# Fitting a nanobody to the loops and strands of a decarboxylase

This site on 4-carboxymuconolactone decarboxylase from Campylobacterales mixes two kinds of chemistry. Its strands carry nonpolar side chains, while the surrounding loops are rich in charged and polar groups. A binder has to cover the first kind without leaving the second stripped of water and short of partners.

Target sequence: MQTNNFILSGILASAMLVCFTQGADLAQELTKEAKEIKGDSRIFSGEVRVTMLFEKNAWRDFSGARVHFSPKARSAWHTHPAGQTLIVTQGVIYTGTKDGIVYKAEAGESIACPPNVDHWHGAGLESSGTHIALTQYDKDSNVVWGQKLSDEEYLQAIKQTEKRK

Starting nanobody (VHH): EVQLVESGGGLVQAGGSLRLSCAASGRTDSIYSMGWFRQAPGKERTFVARITWSSGSTYYADSVKGRFTISRDNAKNTVYLQMNSLKPEDTAIYYCAARDAAYIGDQYHYWGQGTQVTVSS

Co-folded model of the target and the binder:
Amino acid sequence: MQTNNFILSGILASAMLVCFTQGADLAQELTKEAKEIKGDSRIFSGEVRVTMLFEKNAWRDFSGARVHFSPKARSAWHTHPAGQTLIVTQGVIYTGTKDGIVYKAEAGESIACPPNVDHWHGAGLESSGTHIALTQYDKDSNVVWGQKLSDEEYLQAIKQTEKRK
Amino acid sequence: EVQLVESGGGLVQAGGSLRLSCAASGRTDSIYSMGWFRQAPGKERTFVARITWSSGSTYYADSVKGRFTISRDNAKNTVYLQMNSLKPEDTAIYYCAARDAAYIGDQYHYWGQGTQVTVSS
Repeated sequence: MQTNNFILSGILASAMLVCFTQGADLAQELTKEAKEIKGDSRIFSGEVRVTMLFEKNAWRDFSGARVHFSPKARSAWHTHPAGQTLIVTQGVIYTGTKDGIVYKAEAGESIACPPNVDHWHGAGLESSGTHIALTQYDKDSNVVWGQKLSDEEYLQAIKQTEKRK
Repeated sequence: EVQLVESGGGLVQAGGSLRLSCAASGRTDSIYSMGWFRQAPGKERTFVARITWSSGSTYYADSVKGRFTISRDNAKNTVYLQMNSLKPEDTAIYYCAARDAAYIGDQYHYWGQGTQVTVSS
């Protein structure tokens, strides 16, 4: 297997420009007009805004999204078959697992969730948060959504995090 | 909701070409990407090609690279699959599918009825 697979058809401009035949797989990818939309109420509680930045492709086996949570907003319980890394870019993001452990991450910090660990993410009671999500695929799957986090579960998780300080 | 309607299937000899169309209607503002899948008789549905709406980026299954081209018409909310150098192995029902950005994940939430492509040897 060799690296230089480019086949130039119709070589008429002798020593000038070489036209490469490899398609979009080798081209740089620009996402100029990604739209911010409201997250689906089946997997989010409260006001959540989602911007899909990129999908997996021939050379990138993960997706990227920007997600903004208004105060009290949060995701449903879910797993990632190949894990997920969040990068907090604004405000505060809370994340919890079924064992009751909750982490608080501020802008500039990251949270990584191992494969197949049930978890949720969201904002605080009076604070918003924004993160980038880098989510790797296991074959054709990168997330399995579960039940929404109840108001009671959410409030308990936030109170618990504040007590640990 | 989003509705997807395929057209352009038919019978063609090996080496020939067909162009499939998929028109999207309804709440299309949340569609993030659209693609084509195919299902041969007695086989599982398999991925063919995808186009990402915001970037125009395309992605192809290895079996169709260089022969098939996915494209879109911005004004018509329509995705096309140009199929060249068709082989008998390309015989299948071709389904259009779309992914909704509001429901984060890799699942295709909307599916067309399918259009039959038959390639004779």

Numbering runs sequentially along each chain and follows no antibody scheme. All structures and outcomes here are computed predictions about the interface, not measurements. Each trial mutates the best design so far, which I call the reference.

## CDR3 and the target's strands

Trial 1: adding A102P to the binder is predicted to make binding far weaker. In the starting design, A102 of CDR3 rests against target G39 and D40 and shares a backbone hydrogen bond with D40. The proline variant cannot be placed reliably. Proline has no amide hydrogen and restricts the backbone, so it plausibly disrupts this close pairing of main chains.

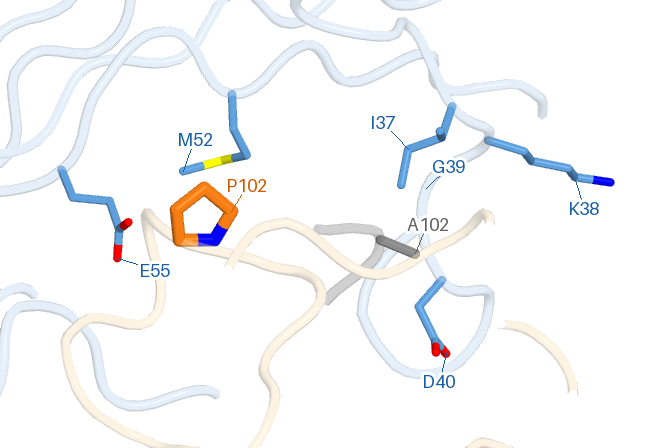
A102P laid onto the earlier pose near target G39 and D40, with the old side chain gray, the new one orange and target residues blue. Only one of the repeated predictions is pictured each time, with dashes for its possible hydrogen bonds; only those that persist from model to model count as bonds in the text.

Trial 2 scores I104L, and the predicted verdict is a gain. Both isomers contact target F44 and V50, but the backbone hydrogen bond to target W145 passes from binder position 104 to Y103. That tyrosine also gains hydrogen bonds to target D40 and R42, while giving up packing against I43 and W145. Moving the side-chain branch away from the backbone may let the loop settle more favorably. I104L joins the reference.

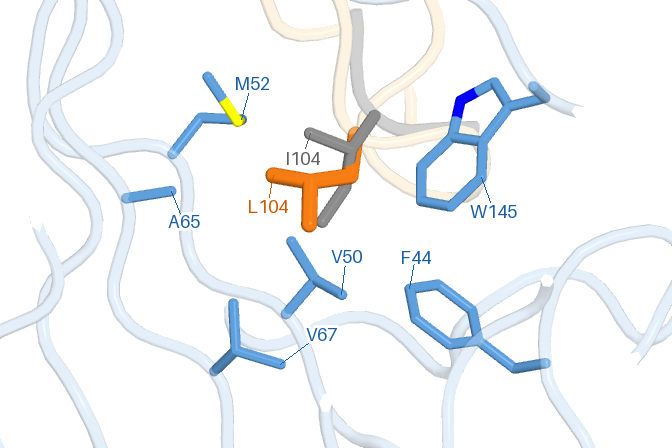
I104L among target F44, V50, M52 and W145.

## CDR1 and the surface around target E55

In trial 3, Y32F probably makes no real difference to modelled binding. Binder Y32 lies against target M52 and E55, and phenylalanine keeps both contacts while adding F54. The hydroxyl appears dispensable, but the reference keeps its tyrosine.

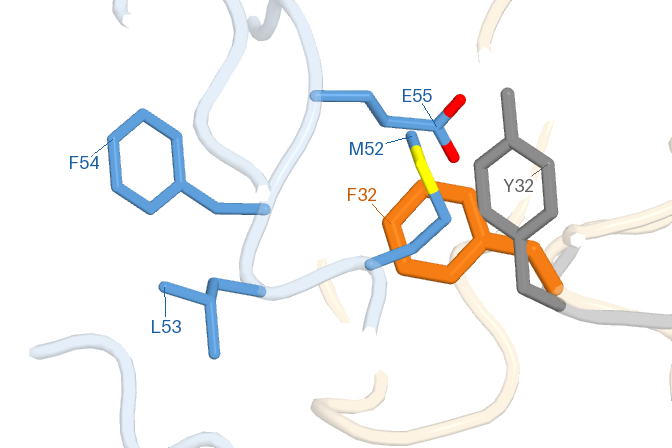
Y32F beside target M52, L53, F54 and E55.

Trial 4 introduces S30I, which decreases predicted affinity. Either side chain touches target I37, so the larger one finds no new partner. Elsewhere, binder Y103 regains packing on target I43 and W145, but CDR2 loses contacts with target E33, A34 and E55, and binder D100 comes close to the like-charged target D40. The added bulk may shift the binder unfavorably, and serine stays.

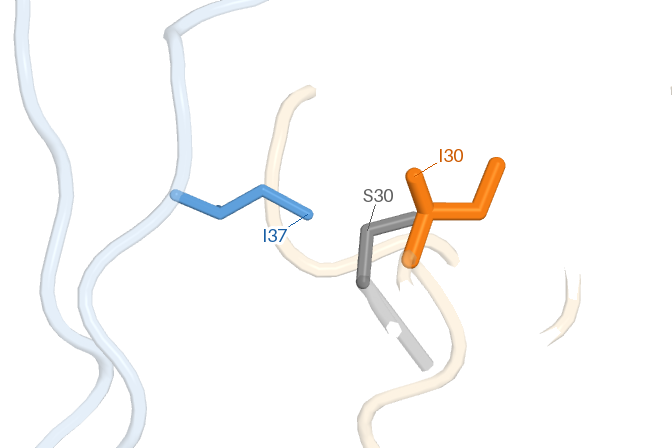
S30I next to target I37.

Trial 5: adding Y32D is expected to make binding far weaker. Where the ring covers target M52 and E55, aspartate only grazes M52. Hydrogen bonds from binder S33 to target E55 and from binder S57 to target E29 also disappear. The likely cost is lost packing combined with a negative charge near a glutamate.

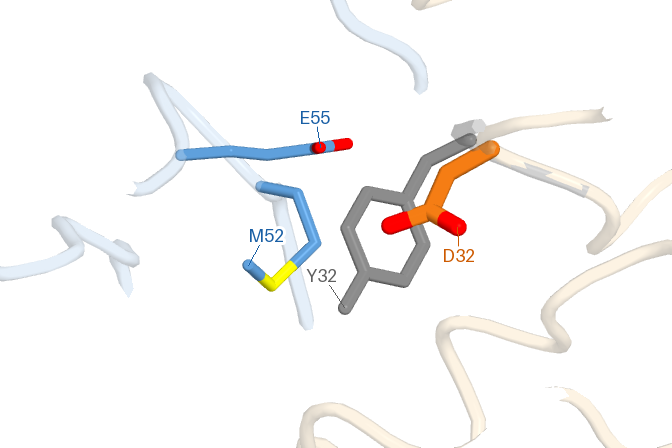
Y32D with target M52 and E55.

Trial 6 scores Y32F with D100S, and the computed verdict is neutral. Phenylalanine again adds target F54, while neither residue at binder position 100 holds a steady contact. Binder A101 picks up target M52, but binder S54 loses a backbone hydrogen bond and A102 loses some packing. Since Y32F alone is also neutral, removing the charge seems to matter little. Neither mutation is kept.

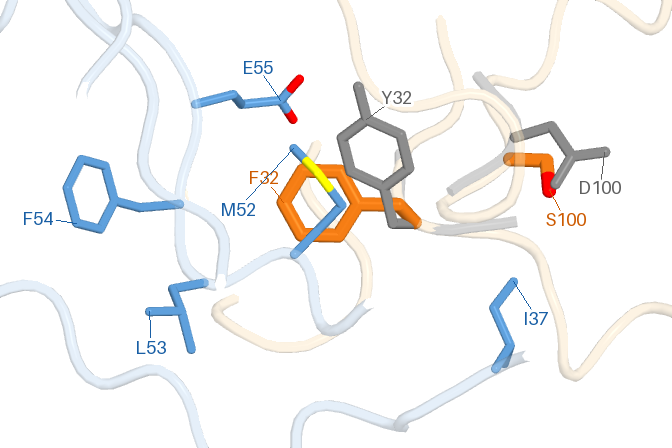
Y32F and D100S with target I37, M52, F54 and E55.

In trial 7, Y32V with D106N probably impairs binding, according to the model. Valine still reaches target M52 and E55, though with a smaller surface than a ring. In CDR3, D106 lies against target Y137, S141 and N142 and hydrogen-bonds to the backbone of the last two. Asparagine trades Y137 for V143 and keeps only the bond to the N142 backbone. Either mutation could be responsible, and both are dropped.

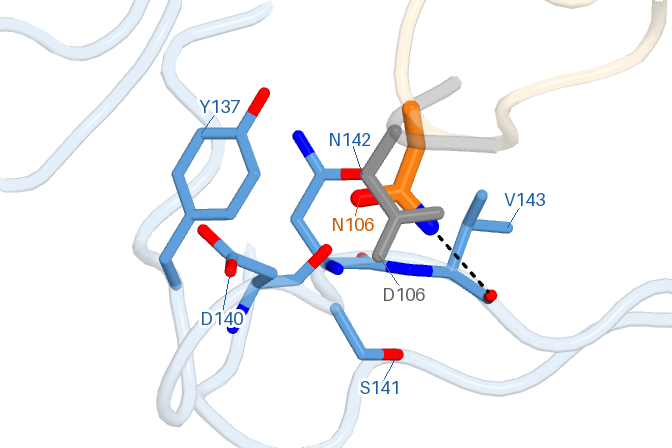
D106N beside target Y137, S141, N142 and V143.

Trial 8 introduces S33H, which sharply decreases predicted affinity. Binder S33 hydrogen-bonds to target E55, and the histidine variant has no dependable pose. With binder R50, T52 and R99 gathered around the same glutamate, a rigid imidazole ring may be hard to accommodate.

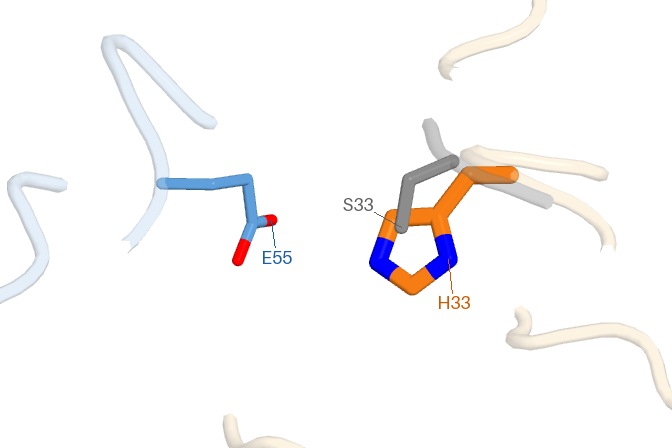
S33H next to target E55.

## CDR3 between the target's loops

Trial 9: adding Y103D and L104F is predicted to make binding far weaker. In the reference, Y103 packs against and hydrogen-bonds to target D40 and R42, while L104 covers target F44 and V50. No trustworthy arrangement emerges for the variant. Aspartate could repel D40 and phenylalanine could overfill the nonpolar patch, but this pair cannot separate those explanations.

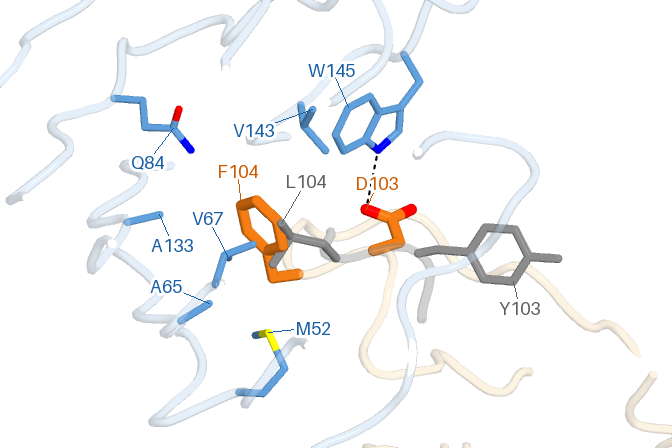
L104F and Y103D with target M52, A65, V67, V143 and W145.

Trial 10 scores S54M with D106R, and the predicted verdict is a large loss. Binder S54 pairs its backbone with target K32 and E33, while binder D106 grips the target backbone at S141 and N142. The variant's placement is too uncertain to read contacts from. Both replacements are much longer, and arginine cannot accept hydrogen bonds as aspartate does, so either site might be disrupted.

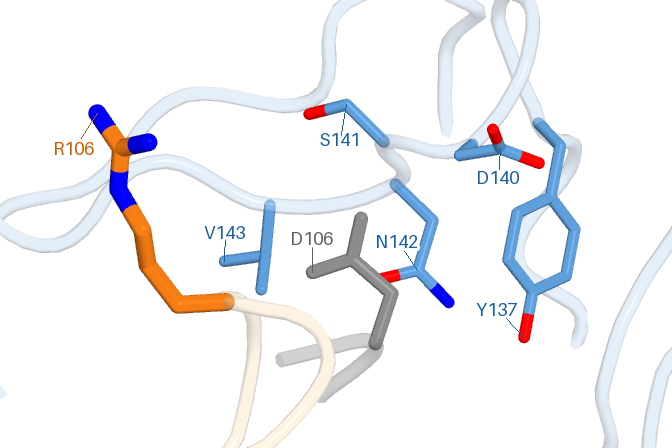
D106R laid onto the earlier pose near target Y137, D140, S141 and N142.

In trial 11, A102L probably impairs binding, and by a large computed margin. Alanine sits against target D40 with their backbones bonded, whereas the leucine variant finds no convincing pose. Leucine retains the amide hydrogen that proline lacks, so the two results together suggest that space is limited here. The reference still carries only I104L.

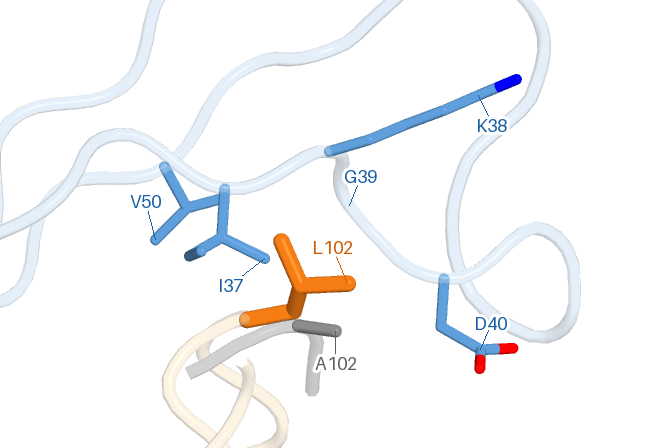
A102L laid onto the earlier pose near target I37, G39, D40 and V50.

## CDR2 and the loop around target T31

Trial 12 introduces S55N and S57G, which together increase predicted affinity. Binder S55 only brushes target E29, L30 and T31, but asparagine packs against E29 and T31 and hydrogen-bonds to both. Glycine gives up the bond that binder S57 makes to E29. Binder R72 also gains a salt bridge to target E33.

The longer amide may take over the serine's role while glycine gives the loop freedom, although neither mutation is tested alone. Both enter the reference.

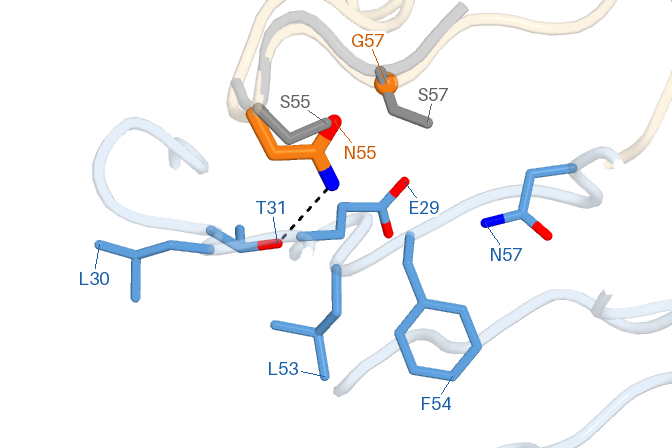
S55N and S57G beside target E29, L30 and T31.

Trial 13: adding S33I and N55S is expected to leave binding about the same. Isoleucine replaces the hydrogen bond to target E55 with packing, and that glutamate also loses its salt bridge to binder R50 and its hydrogen bond to binder T52. Serine at position 55 again only skims the target loop. In return, binder R99 bonds to target Y137 and binder A102 meets target G39. The contacts do not readily explain why these losses cost so little. The reference is unchanged.

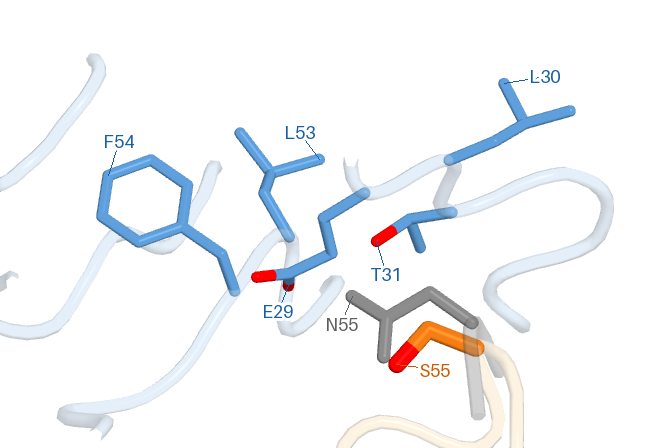
N55S beside target E29, L30 and T31.

Trial 14 scores W53L, and the predicted verdict is a gain. Binder W53 scarcely reaches target E33, leucine has no steady target contact, and the salt bridge from binder R72 to E33 is lost. The contacts therefore do not explain the improvement, though a smaller side chain might ease the shape of CDR2. W53L is carried forward.

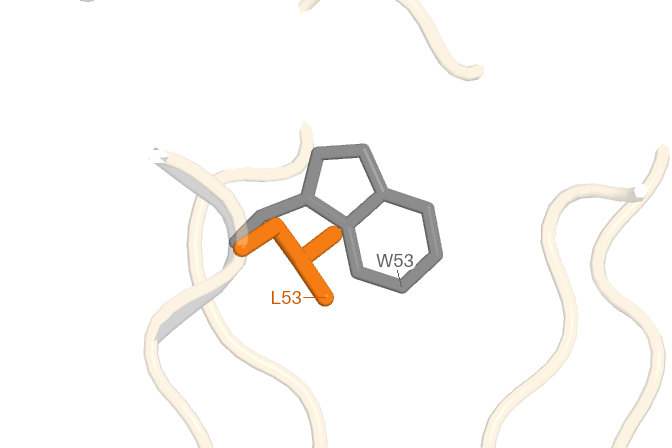
W53L, with no target residue close enough to be drawn.

## The binder's tyrosines at target D40 and M52

In trial 15, Y103S probably impairs modelled binding. Tyrosine both packs against and hydrogen-bonds to target D40 and R42. Serine keeps a bond to D40 and makes a backbone bond to target W145, but loses the packing and the link to R42. A hydroxyl seems insufficient without the ring's reach and surface, so tyrosine stays.

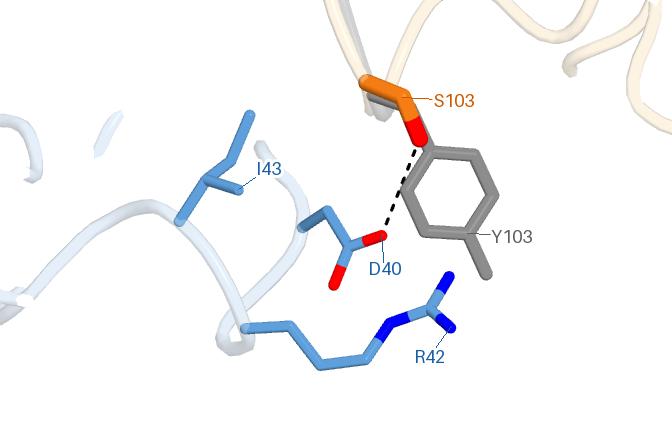
Y103S with target D40, R42 and I43.

Trial 16 introduces Y32K and A101G, which decrease predicted affinity. Lysine touches target M52 but loses the ring's contact with E55 and forms no salt bridge to it. Glycine gives up most of alanine's contact with target I37. Binder S30 also leaves I37, and binder Y103 loses its hydrogen bond to target D40. Reduced packing at either mutated position could account for the loss, and neither change is kept.

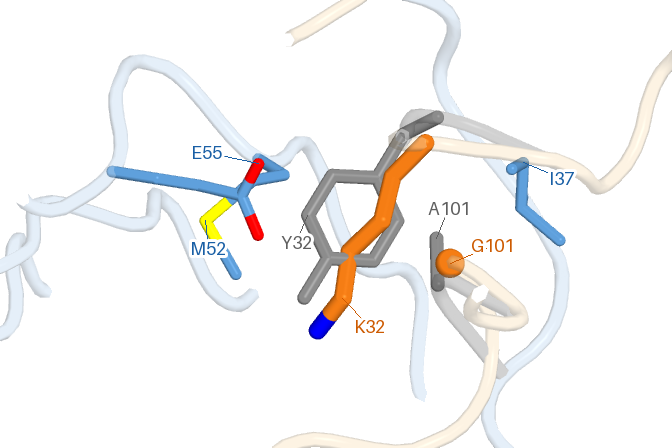
Y32K and A101G with target I37, M52 and E55.

## The interface as a whole

The best design is the one from trial 14, carrying W53L, S55N, S57G and I104L. It is predicted to bind far better than the starting nanobody, and its interface is modelled with confidence.

Final sequence: EVQLVESGGGLVQAGGSLRLSCAASGRTDSIYSMGWFRQAPGKERTFVARITLSNGGTYYADSVKGRFTISRDNAKNTVYLQMNSLKPEDTAIYYCAARDAAYLGDQYHYWGQGTQVTVSS

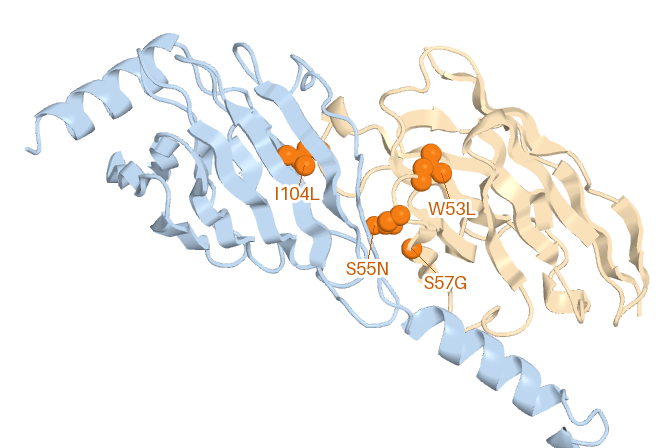
The final complex, with the target pale blue, the binder pale orange and the side chains that differ from the start as orange spheres.

The predictions favor a closely fitted CDR3. That means a small alanine at 102 against target G39 and D40, a tyrosine at 103 spanning target D40 and R42, and a leucine at 104, which in the final model contacts target F44, V50, M52 and W145. Aspartate at 106 suits the target backbone near N142, although its replacements are only tested alongside other mutations.

In CDR1, the models favor an aromatic ring at 32 over target M52 and E55, with tyrosine and phenylalanine about equal. Binder S33, R50, T52 and R99 supply polar partners for E55, though not every one of those bonds appears essential. In CDR2, they favor asparagine at 55 paired with glycine at 57, facing target E29 and T31, and leucine over tryptophan at 53 for reasons the contacts leave open.

The single changes to avoid, by these predictions, are proline or leucine at binder position 102, histidine at 33, isoleucine at 30, aspartate at 32 and serine at 103. This target appears to reward keeping the binder's rings at 32 and 103 and refining shape and hydrogen bonding around them, while extra bulk at close contacts tends to cost predicted affinity.